Target: CheW-like domain-containing protein, from Undibacterium (the sequence may be one domain of it).

Target sequence: MSSANAWLLDVGDGRQVAIGQRELIQIMDAQDSFEVPLAPAHMREIIFWQKHAVPVMQLPVRLGGRACTGNILALVAFHDAVSNTAGLGAIHLAAPPVRVLVDDNQASSLDEAGWEGMAISCFEQQGQSIPVLDLSRLFSAAH

Starting binder: MKEVEEFELRYGDNYHLVLKRIKEGDKETAYLILRRNFEGNYTVYIFEVTPDNKARFIEEFTEEELE

Here is the predicted structure of the unmutated complex.
Amino acid sequence: MSSANAWLLDVGDGRQVAIGQRELIQIMDAQDSFEVPLAPAHMREIIFWQKHAVPVMQLPVRLGGRACTGNILALVAFHDAVSNTAGLGAIHLAAPPVRVLVDDNQASSLDEAGWEGMAISCFEQQGQSIPVLDLSRLFSAAH
Amino acid sequence: MKEVEEFELRYGDNYHLVLKRIKEGDKETAYLILRRNFEGNYTVYIFEVTPDNKARFIEEFTEEELE
């Protein structure tokens, strides 16, 4: 039996998701964002971090829900398959991330989370199905 | 003296954004150049960034021909 560390993210609107331990770079205050025109509703903001323009995502809005009202951003890193380089993104959070240890016996079906096409896998935590996000696909599919 | 900063953001193949900030003395202006592909049509939009970090539409044109 094996396990892995992950970050549990409260993205607002009653939703929780997970990312890999190494995908979280830092937590930031959601300030000095810039609203970009004609962008998808869930990704209408950018921030500037260390001379990078970083897209900011409201994950619940992507699912047709309500925007997160928290002032916290998770700065995340992933491999960007389009550019074949490291990609950066930011996710609005309602609360600071919580570290969790996920056993293989917690695995569940991807279709239970309603995150088809945006998650690698799902696991059960305290009776809830938590998707493990596919960050590259999530930020690439912001079309 | 003119200083130019440029930032680039790309959402897949269909949304490409460039922010240019131009500083001349005490004046700073910023522009967004947005290229979109919607249903096979490539359109370029130019916006001016106002001091309150909002985009004011300047012009729009199509990229009909290939370079």

Every structure and every verdict on binding below comes from computer modelling, not from a laboratory measurement.

## Candidate 1: Leu32Ile

Residue 32 of the binder sits in strand 3. Leucine and isoleucine are equally large and equally greasy, but they branch at different points. Does the Leu32Ile mutation matter to the target?

Result: a predicted gain, so Ile32 is carried forward into the reference. Both the old and the new side chain pack on the target's Phe34 and Pro37. Around them, the binder's Glu5 gains a salt bridge with the target's Lys51 and Leu17 reaches Pro37, while Leu19 lets go of Phe48. The altered side-chain shape may suit this pocket better, though the contacts at residue 32 itself don't show why.

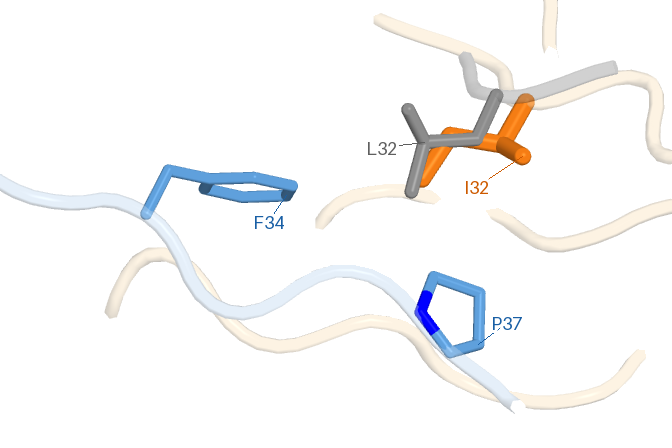
Close-up of Leu32Ile, with the old side chain gray, the new one orange and the target's Phe34 and Pro37 blue. Throughout, dashed lines are the polar contacts of just the one model drawn; a bond that most other predictions lack is treated as absent in the text.

## Candidate 2: Ala30Leu

Residue 30 is also in strand 3, and alanine offers only a single methyl group. What does a much larger nonpolar side chain do here, in the mutation Ala30Leu?

Result: the mutation is predicted to strengthen binding, and Leu30 joins the reference. Ala30 has no steady contact with the target, whereas Leu30 packs on the target's Phe34 and Phe48. There is a price: the Glu5 salt bridge to Lys51 disappears, as do Leu9's packing on Pro55 and Tyr11's hydrogen bond to the backbone of Met43. The likely reason for the net gain is the added nonpolar surface against two aromatic rings.

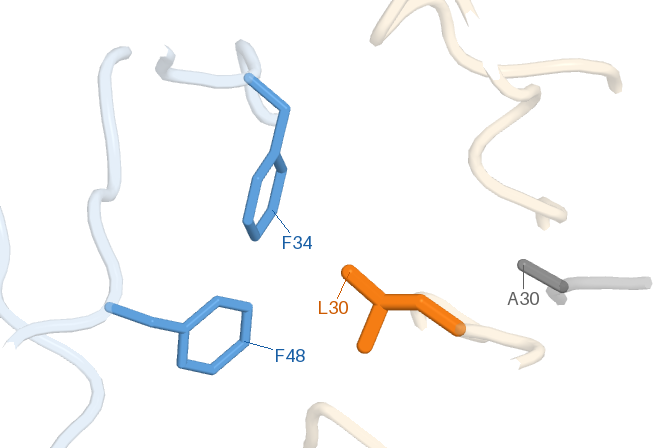
Close-up of Ala30Leu, with the target's Phe34 and Phe48.

## Candidate 3: Ile32Leu

Now that residue 30 is a leucine, is the choice at residue 32 still the same? The mutation Ile32Leu puts the original side chain back beside its new neighbor.

Result: a large predicted loss, and the reference keeps Ile32. In the reference, Ile32 packs on the target's Phe34. With Leu32, the modelled complex is too uncertain for its contacts to be read, so the cause can't be traced to any particular one. What can be said is that leucine's shape seems to fit poorly here.

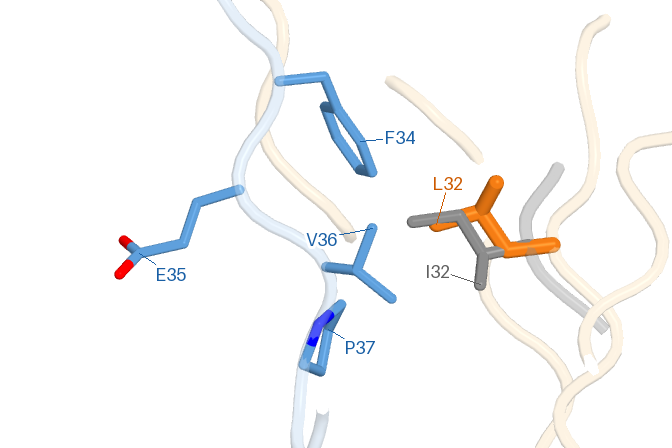
Close-up of Ile32Leu, with the target's Phe34, Glu35, Val36 and Pro37.

## Candidate 4: Arg21Tyr

Residue 21 lies in strand 2 and carries a long, positively charged arginine. Could an aromatic ring do its job, as in the mutation Arg21Tyr?

Result: a predicted loss, so Arg21 stays. Arg21 packs on the target's Phe48, and Tyr21 has no steady contact with the target at all. Tyr15 picks up packing on Pro40, which evidently doesn't make up for it. One plausible reading is that a long, charged chain reaches Phe48 in a way the stiffer, uncharged ring does not.

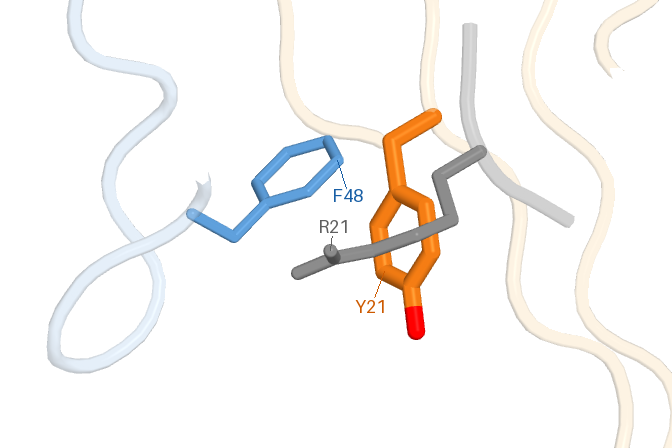
Close-up of Arg21Tyr, with the target's Phe48.

## Candidate 5: Ala55Pro

Residue 55 is in strand 5, near the target's loop. Proline is bulkier than alanine, but it is rigid and has no backbone N-H to offer, which can be awkward in a strand. How does Ala55Pro fare?

Result: a predicted gain, and Pro55 enters the reference. Ala55 packs on the target's Pro37; Pro55 keeps that and adds Glu35. Nearby, Ile32 gains packing on Val36 and Pro37, and Asn53 forms a backbone-to-backbone hydrogen bond with Glu35. Proline's larger nonpolar surface probably helps.

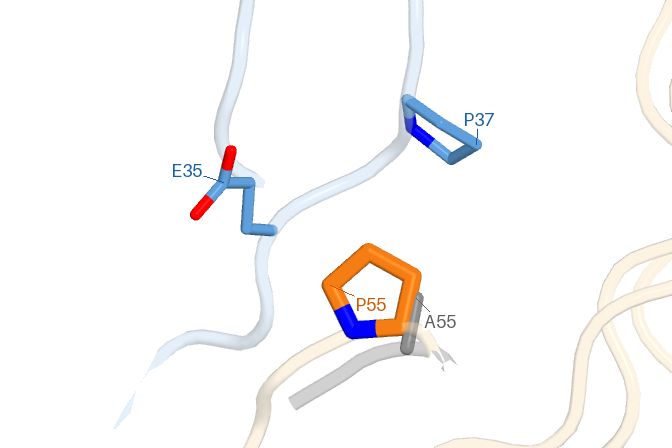
Close-up of Ala55Pro, with the target's Glu35 and Pro37.

## Candidate 6: Leu34Ile

Residue 34 is another leucine in strand 3, two places along from residue 32. Does it respond to the same swap, Leu34Ile?

Result: no real change is predicted, and the reference keeps Leu34. The contact itself moves, from the target's Leu38 to its Pro37. Leu17 gains packing on Ile46, while Val49 loses Phe34 and Asn53 loses its side-chain hydrogen bond to the backbone of Ser33, along with its packing there. These shifts seem to balance out, as might be expected between nonpolar side chains of equal size.

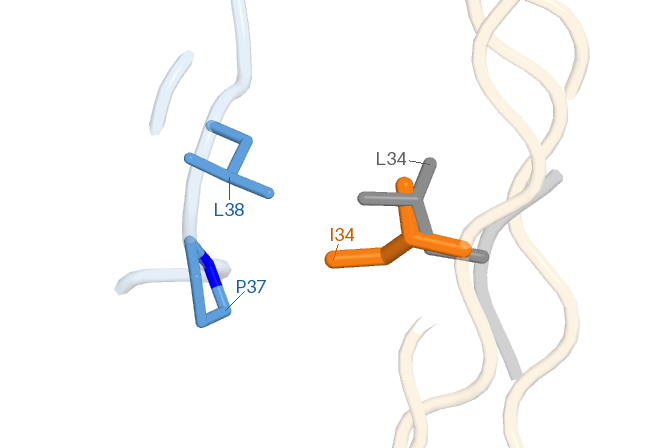
Close-up of Leu34Ile, with the target's Pro37 and Leu38.

## Candidate 7: Arg21Lys

Back to residue 21 in strand 2. If the ring of tyrosine is a poor stand-in for arginine, what about another long, positively charged chain, in Arg21Lys?

Result: binding is predicted to stay about level, and Arg21 remains. In this reference Arg21 only grazes the target's Phe48, and Lys21 packs on it more firmly, yet the prediction hardly moves. Keeping both the length and the positive charge is the likely reason this mutation is tolerated.

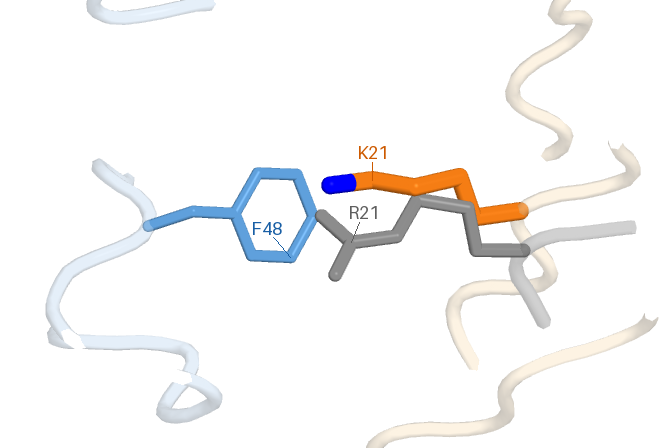
Close-up of Arg21Lys, with the target's Phe48.

## Candidate 8: Ile32Leu

The reference now holds Pro55, and the surroundings of residue 32 have changed. Does Ile32Leu look any different in this setting?

Result: the mutation is predicted to weaken binding, so Ile32 stays. Ile32 packs on the target's Phe34, Val36 and Pro37; Leu32 keeps only Val36. Asn53 also loses its packing on Ser33. The side chains are equally greasy and equally large, so the difference probably lies in how their shapes fill this spot.

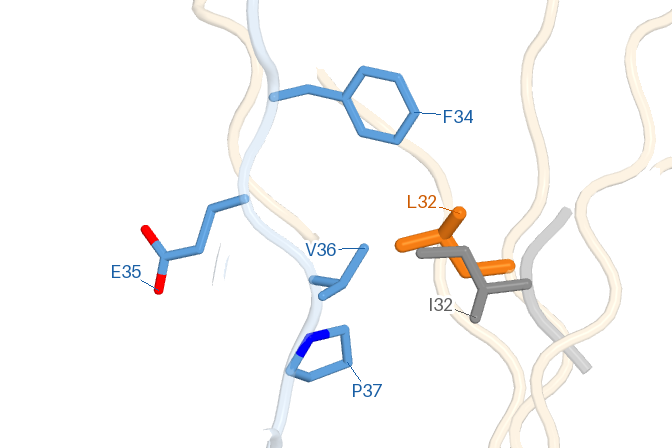
Close-up of Ile32Leu in the newer reference, with the target's Phe34, Glu35, Val36 and Pro37.

## Candidate 9: Arg36Tyr

Residue 36 is farther along strand 3 and is a charged arginine. What if the charge goes and an aromatic ring arrives, as in Arg36Tyr?

Result: a predicted gain, and Tyr36 is carried forward. Arg36 and Tyr36 both pack on the target's Leu38, so the list of contacts doesn't explain the improvement. An aromatic ring is, however, a more natural partner for a nonpolar leucine than a charged chain is, and that may be the reason.

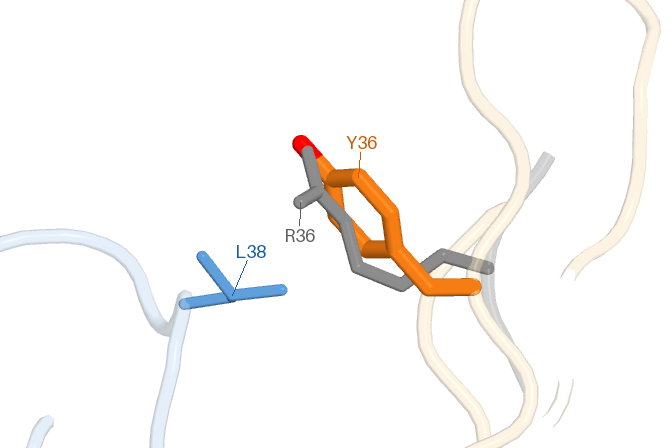
Close-up of Arg36Tyr, with the target's Leu38.

## Candidate 10: Tyr15Leu

Residue 15 in strand 2 is a tyrosine, which has both a ring and a polar hydroxyl. How much is lost or won if it becomes purely greasy, in Tyr15Leu?

Result: a large predicted loss; Tyr15 stays. Tyr15's side chain hydrogen-bonds to the backbone of the target's Pro37 and packs on Pro37, Leu38 and Ala39. Leu15 has no hydrogen bond and only light contact with Leu38 and Ala39. Neighbors suffer too: Ile32 loses Val36 and Tyr36 loses Leu38. Leucine can't form that side-chain hydrogen bond and has no ring, which plausibly accounts for much of the drop.

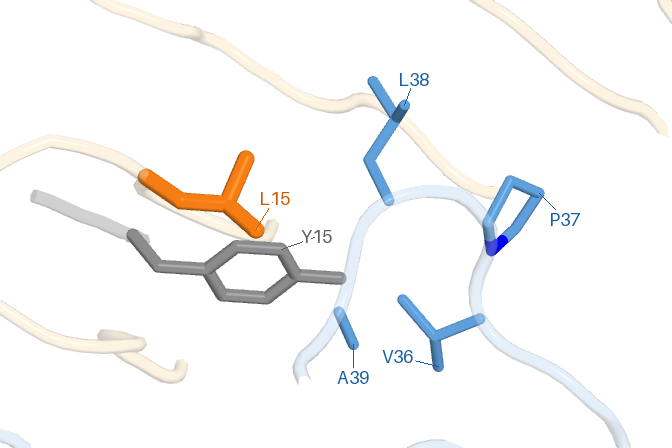
Close-up of Tyr15Leu, with the target's Val36, Pro37, Leu38 and Ala39.

## Candidate 11: Pro51Lys

Residue 51 is in a loop between strands 4 and 5. Does a flexible, positively charged side chain there, in Pro51Lys, change anything?

Result: next to no difference is predicted, and the reference keeps Pro51. Neither Pro51 nor Lys51 on the binder has a steady contact with the target, which fits the flat outcome.

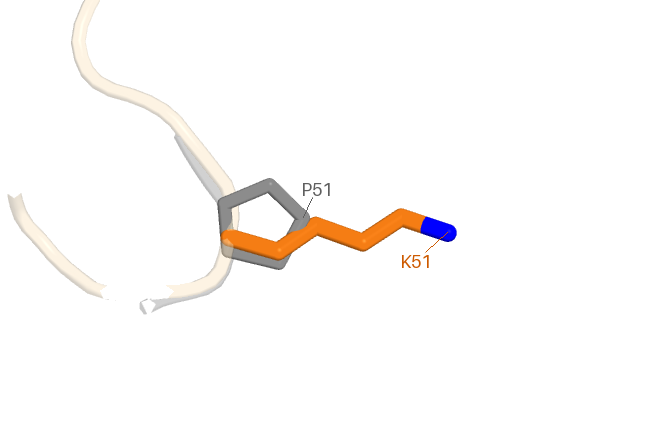
Close-up of Pro51Lys, where no target residue is close enough to be drawn.

## Candidate 12: Thr50Asp

One step back, at the end of strand 4, sits Thr50. What does a negative charge do here, in Thr50Asp?

Result: a predicted loss, so Thr50 stays. Neither side chain steadily touches the target. The one recorded change is elsewhere: the binder's Glu5 loses its salt bridge with the target's Lys51. Whether the new charge causes this is unclear, and the contacts don't settle it.

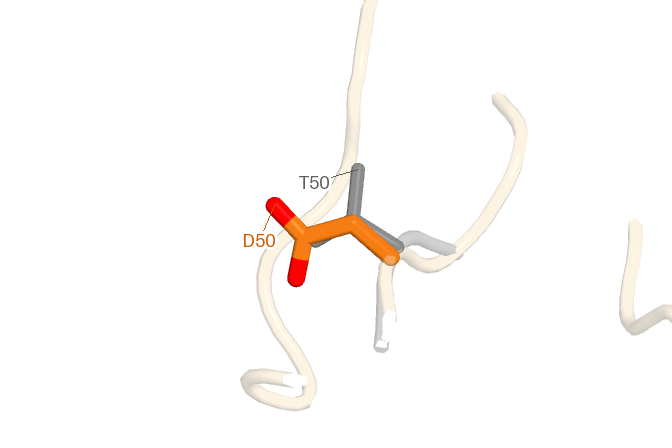
Close-up of Thr50Asp, where no target residue is close enough to be drawn.

## Candidate 13: Leu17Phe

Residue 17, in strand 2, is a leucine facing the target. Would a larger, aromatic side chain cover more, in Leu17Phe?

Result: a large predicted loss, and Leu17 is kept. Phe17 does cover more, holding the target's Val36 and adding Ala39. But Tyr15 loses its hydrogen bond to the backbone of Pro37 and its packing there, and Leu19 loses Phe34. The bulkier ring may be crowding its neighbors out of place.

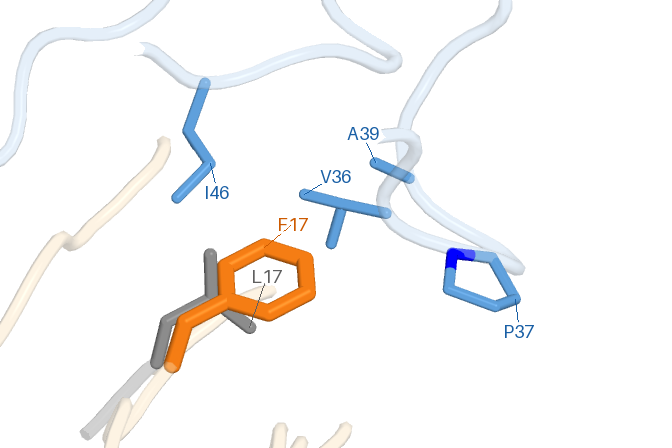
Close-up of Leu17Phe, with the target's Val36, Pro37, Ala39 and Ile46.

## Candidate 14: Asn53Glu

Residue 53 in strand 5 is a neutral, polar asparagine. Can it be exchanged for a longer, negatively charged side chain, in Asn53Glu?

Result: a large predicted loss; Asn53 stays. Asn53's side chain hydrogen-bonds to the backbone of the target's Ser33 and packs on Ser33 and Phe34, and its backbone pairs with that of Glu35. Glu53 keeps none of this, and Tyr15, Leu19 and Ile32 lose packing as well. The binder's Asp52 also ends up near the target's Asp32, like charge to like. A negative charge is probably unwelcome beside the target's own acidic residues.

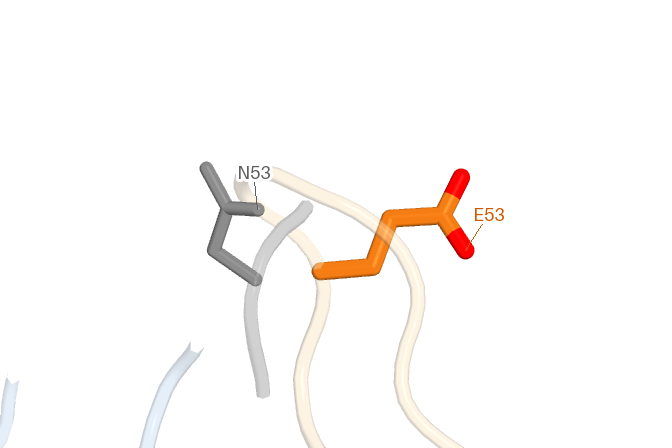
Close-up of Asn53Glu, with the old binder laid onto the new pose and no target residue close enough to be drawn.

## Candidate 15: Arg21Phe

Residue 21 once more. Tyrosine has a hydroxyl and phenylalanine does not, so how does a fully nonpolar ring behave, in Arg21Phe?

Result: the mutation is predicted to weaken binding greatly, and Arg21 stays. Its packing on the target's Phe48 is gone, with no steady contact in its place. Leu30 also loses Phe48, and Leu19 and Ile32 lose Phe34. As with tyrosine, the missing length and positive charge are a likely cause.

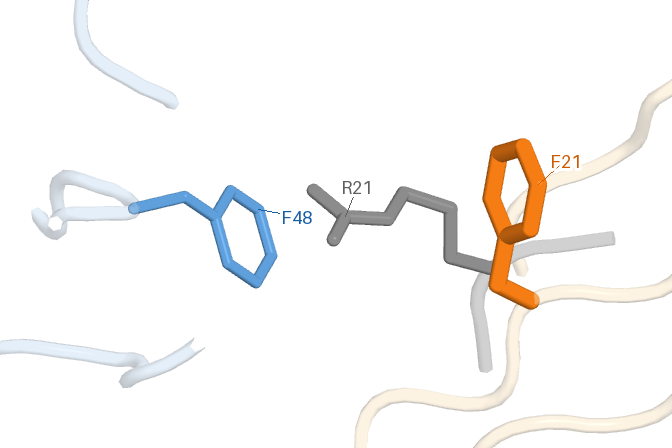
Close-up of Arg21Phe, with the target's Phe48.

## Candidate 16: Leu19Ile

Residue 19 is a leucine in strand 2. Is it as particular about shape as residue 32, or as relaxed as residue 34, when tested with Leu19Ile?

Result: the prediction is essentially unchanged, and Leu19 remains. Both side chains pack on the target's Phe34 and Ile46. With size, greasiness and contacts all preserved, a level outcome makes sense.

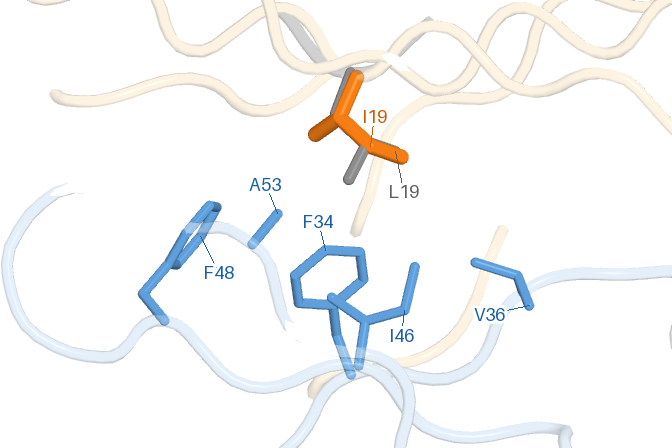
Close-up of Leu19Ile, with the target's Phe34, Val36, Ile46, Phe48 and Ala53.

## Candidate 17: Phe47Trp

Residue 47 in strand 4 is already aromatic. Does the still larger ring system of tryptophan add anything, in Phe47Trp?

Result: a predicted loss, so Phe47 stays. Both rings pack on the target's Pro37. The damage shows up around them: Tyr15 loses Pro37, Tyr36 loses Leu38, and Asn53 loses its backbone hydrogen bond with Glu35. Tryptophan's extra bulk may be what disturbs them.

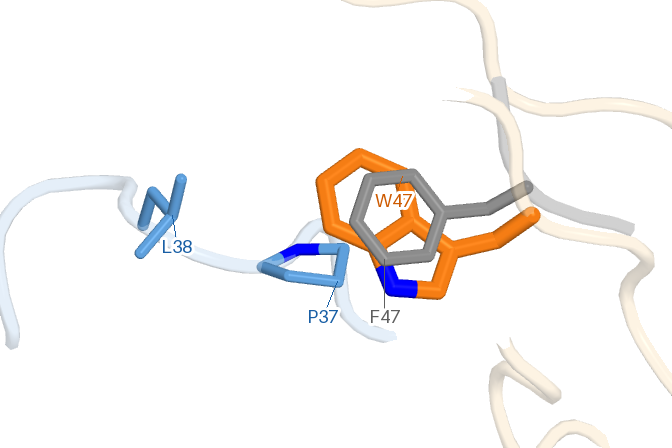
Close-up of Phe47Trp, with the target's Pro37 and Leu38.

## Candidate 18: Arg10Thr

Residue 10, in strand 1, is a charged arginine. What happens if it becomes a small, neutral threonine, in Arg10Thr?

Result: the prediction stays where it was, and the reference keeps Arg10. Neither residue has a steady contact with the target, so little was at stake at the interface.

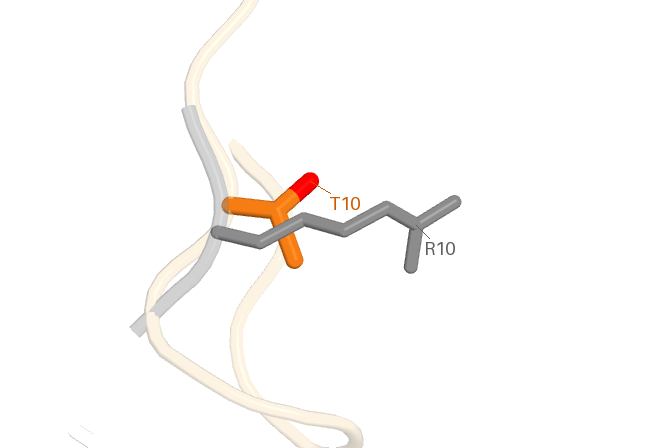
Close-up of Arg10Thr, where no target residue is close enough to be drawn.

## Candidate 19: Ile32Val

Valine branches at the same point as isoleucine but is one carbon shorter. Is that branch enough at residue 32, in Ile32Val?

Result: a large predicted loss; Ile32 stays. Its packing on the target's Phe34, Val36 and Pro37 vanishes, and Val32 holds no steady contact. Tyr15 loses Pro37, Leu19 loses Phe34 and Tyr36 loses Leu38, while Tyr11 and Tyr15 gain Pro40. Valine is probably too small to fill the space.

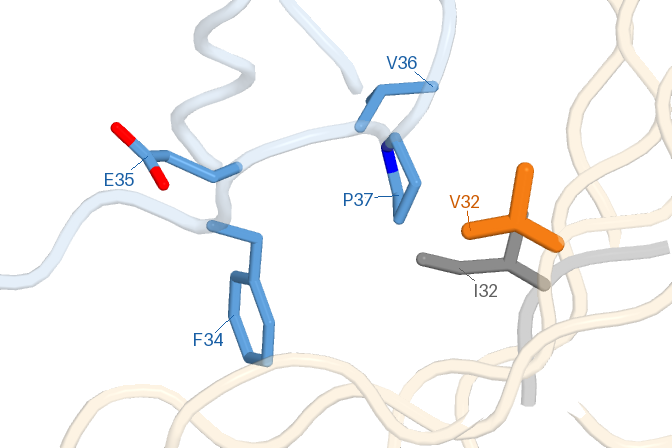
Close-up of Ile32Val, with the target's Phe34, Glu35, Val36 and Pro37.

## The final design

The best design is the reference that carries Leu32Ile, Ala30Leu, Ala55Pro and Arg36Tyr. It is predicted to bind far better than the starting design, and its modelled interface is a confident one.

Final binder: MKEVEEFELRYGDNYHLVLKRIKEGDKETLYIILRYNFEGNYTVYIFEVTPDNKPRFIEEFTEEELE

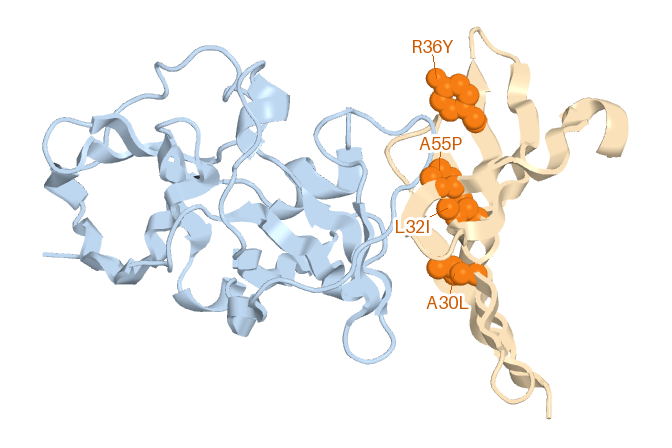
The whole final complex, with the target pale blue, the binder pale orange and the side chains that differ from the start shown as orange spheres.

## What this target favors

The predictions favor a binder that lays a nonpolar sheet over the target's loop from Phe34 to Ala39 and reaches across to Phe48. Residue 32 is the most particular position tested there: isoleucine is favored, while leucine and valine both fall short. Residue 30 favors leucine over alanine, and residue 55 proline over alanine. Residues 19 and 34 accept leucine or isoleucine.

Polar and aromatic groups matter at specific places. Residue 15 favors tyrosine, which can pack and hydrogen-bond near Pro37. Residue 53 favors asparagine beside Ser33 and Glu35, and residue 36 favors tyrosine over arginine against Leu38. Residue 21 favors a long, positive chain, arginine or lysine, near Phe48.

The predictions speak against extra bulk at residues 17 and 47, aromatic rings at residue 21, and negative charge at residue 53. Aspartate at residue 50 is also disfavored, for reasons that remain unclear. Residues 10 and 51 tolerated the one change each was given. Phe7, Leu9, Tyr11, Tyr45 and Val49 also touch the target, but they were never varied, so how much they matter is still an open question.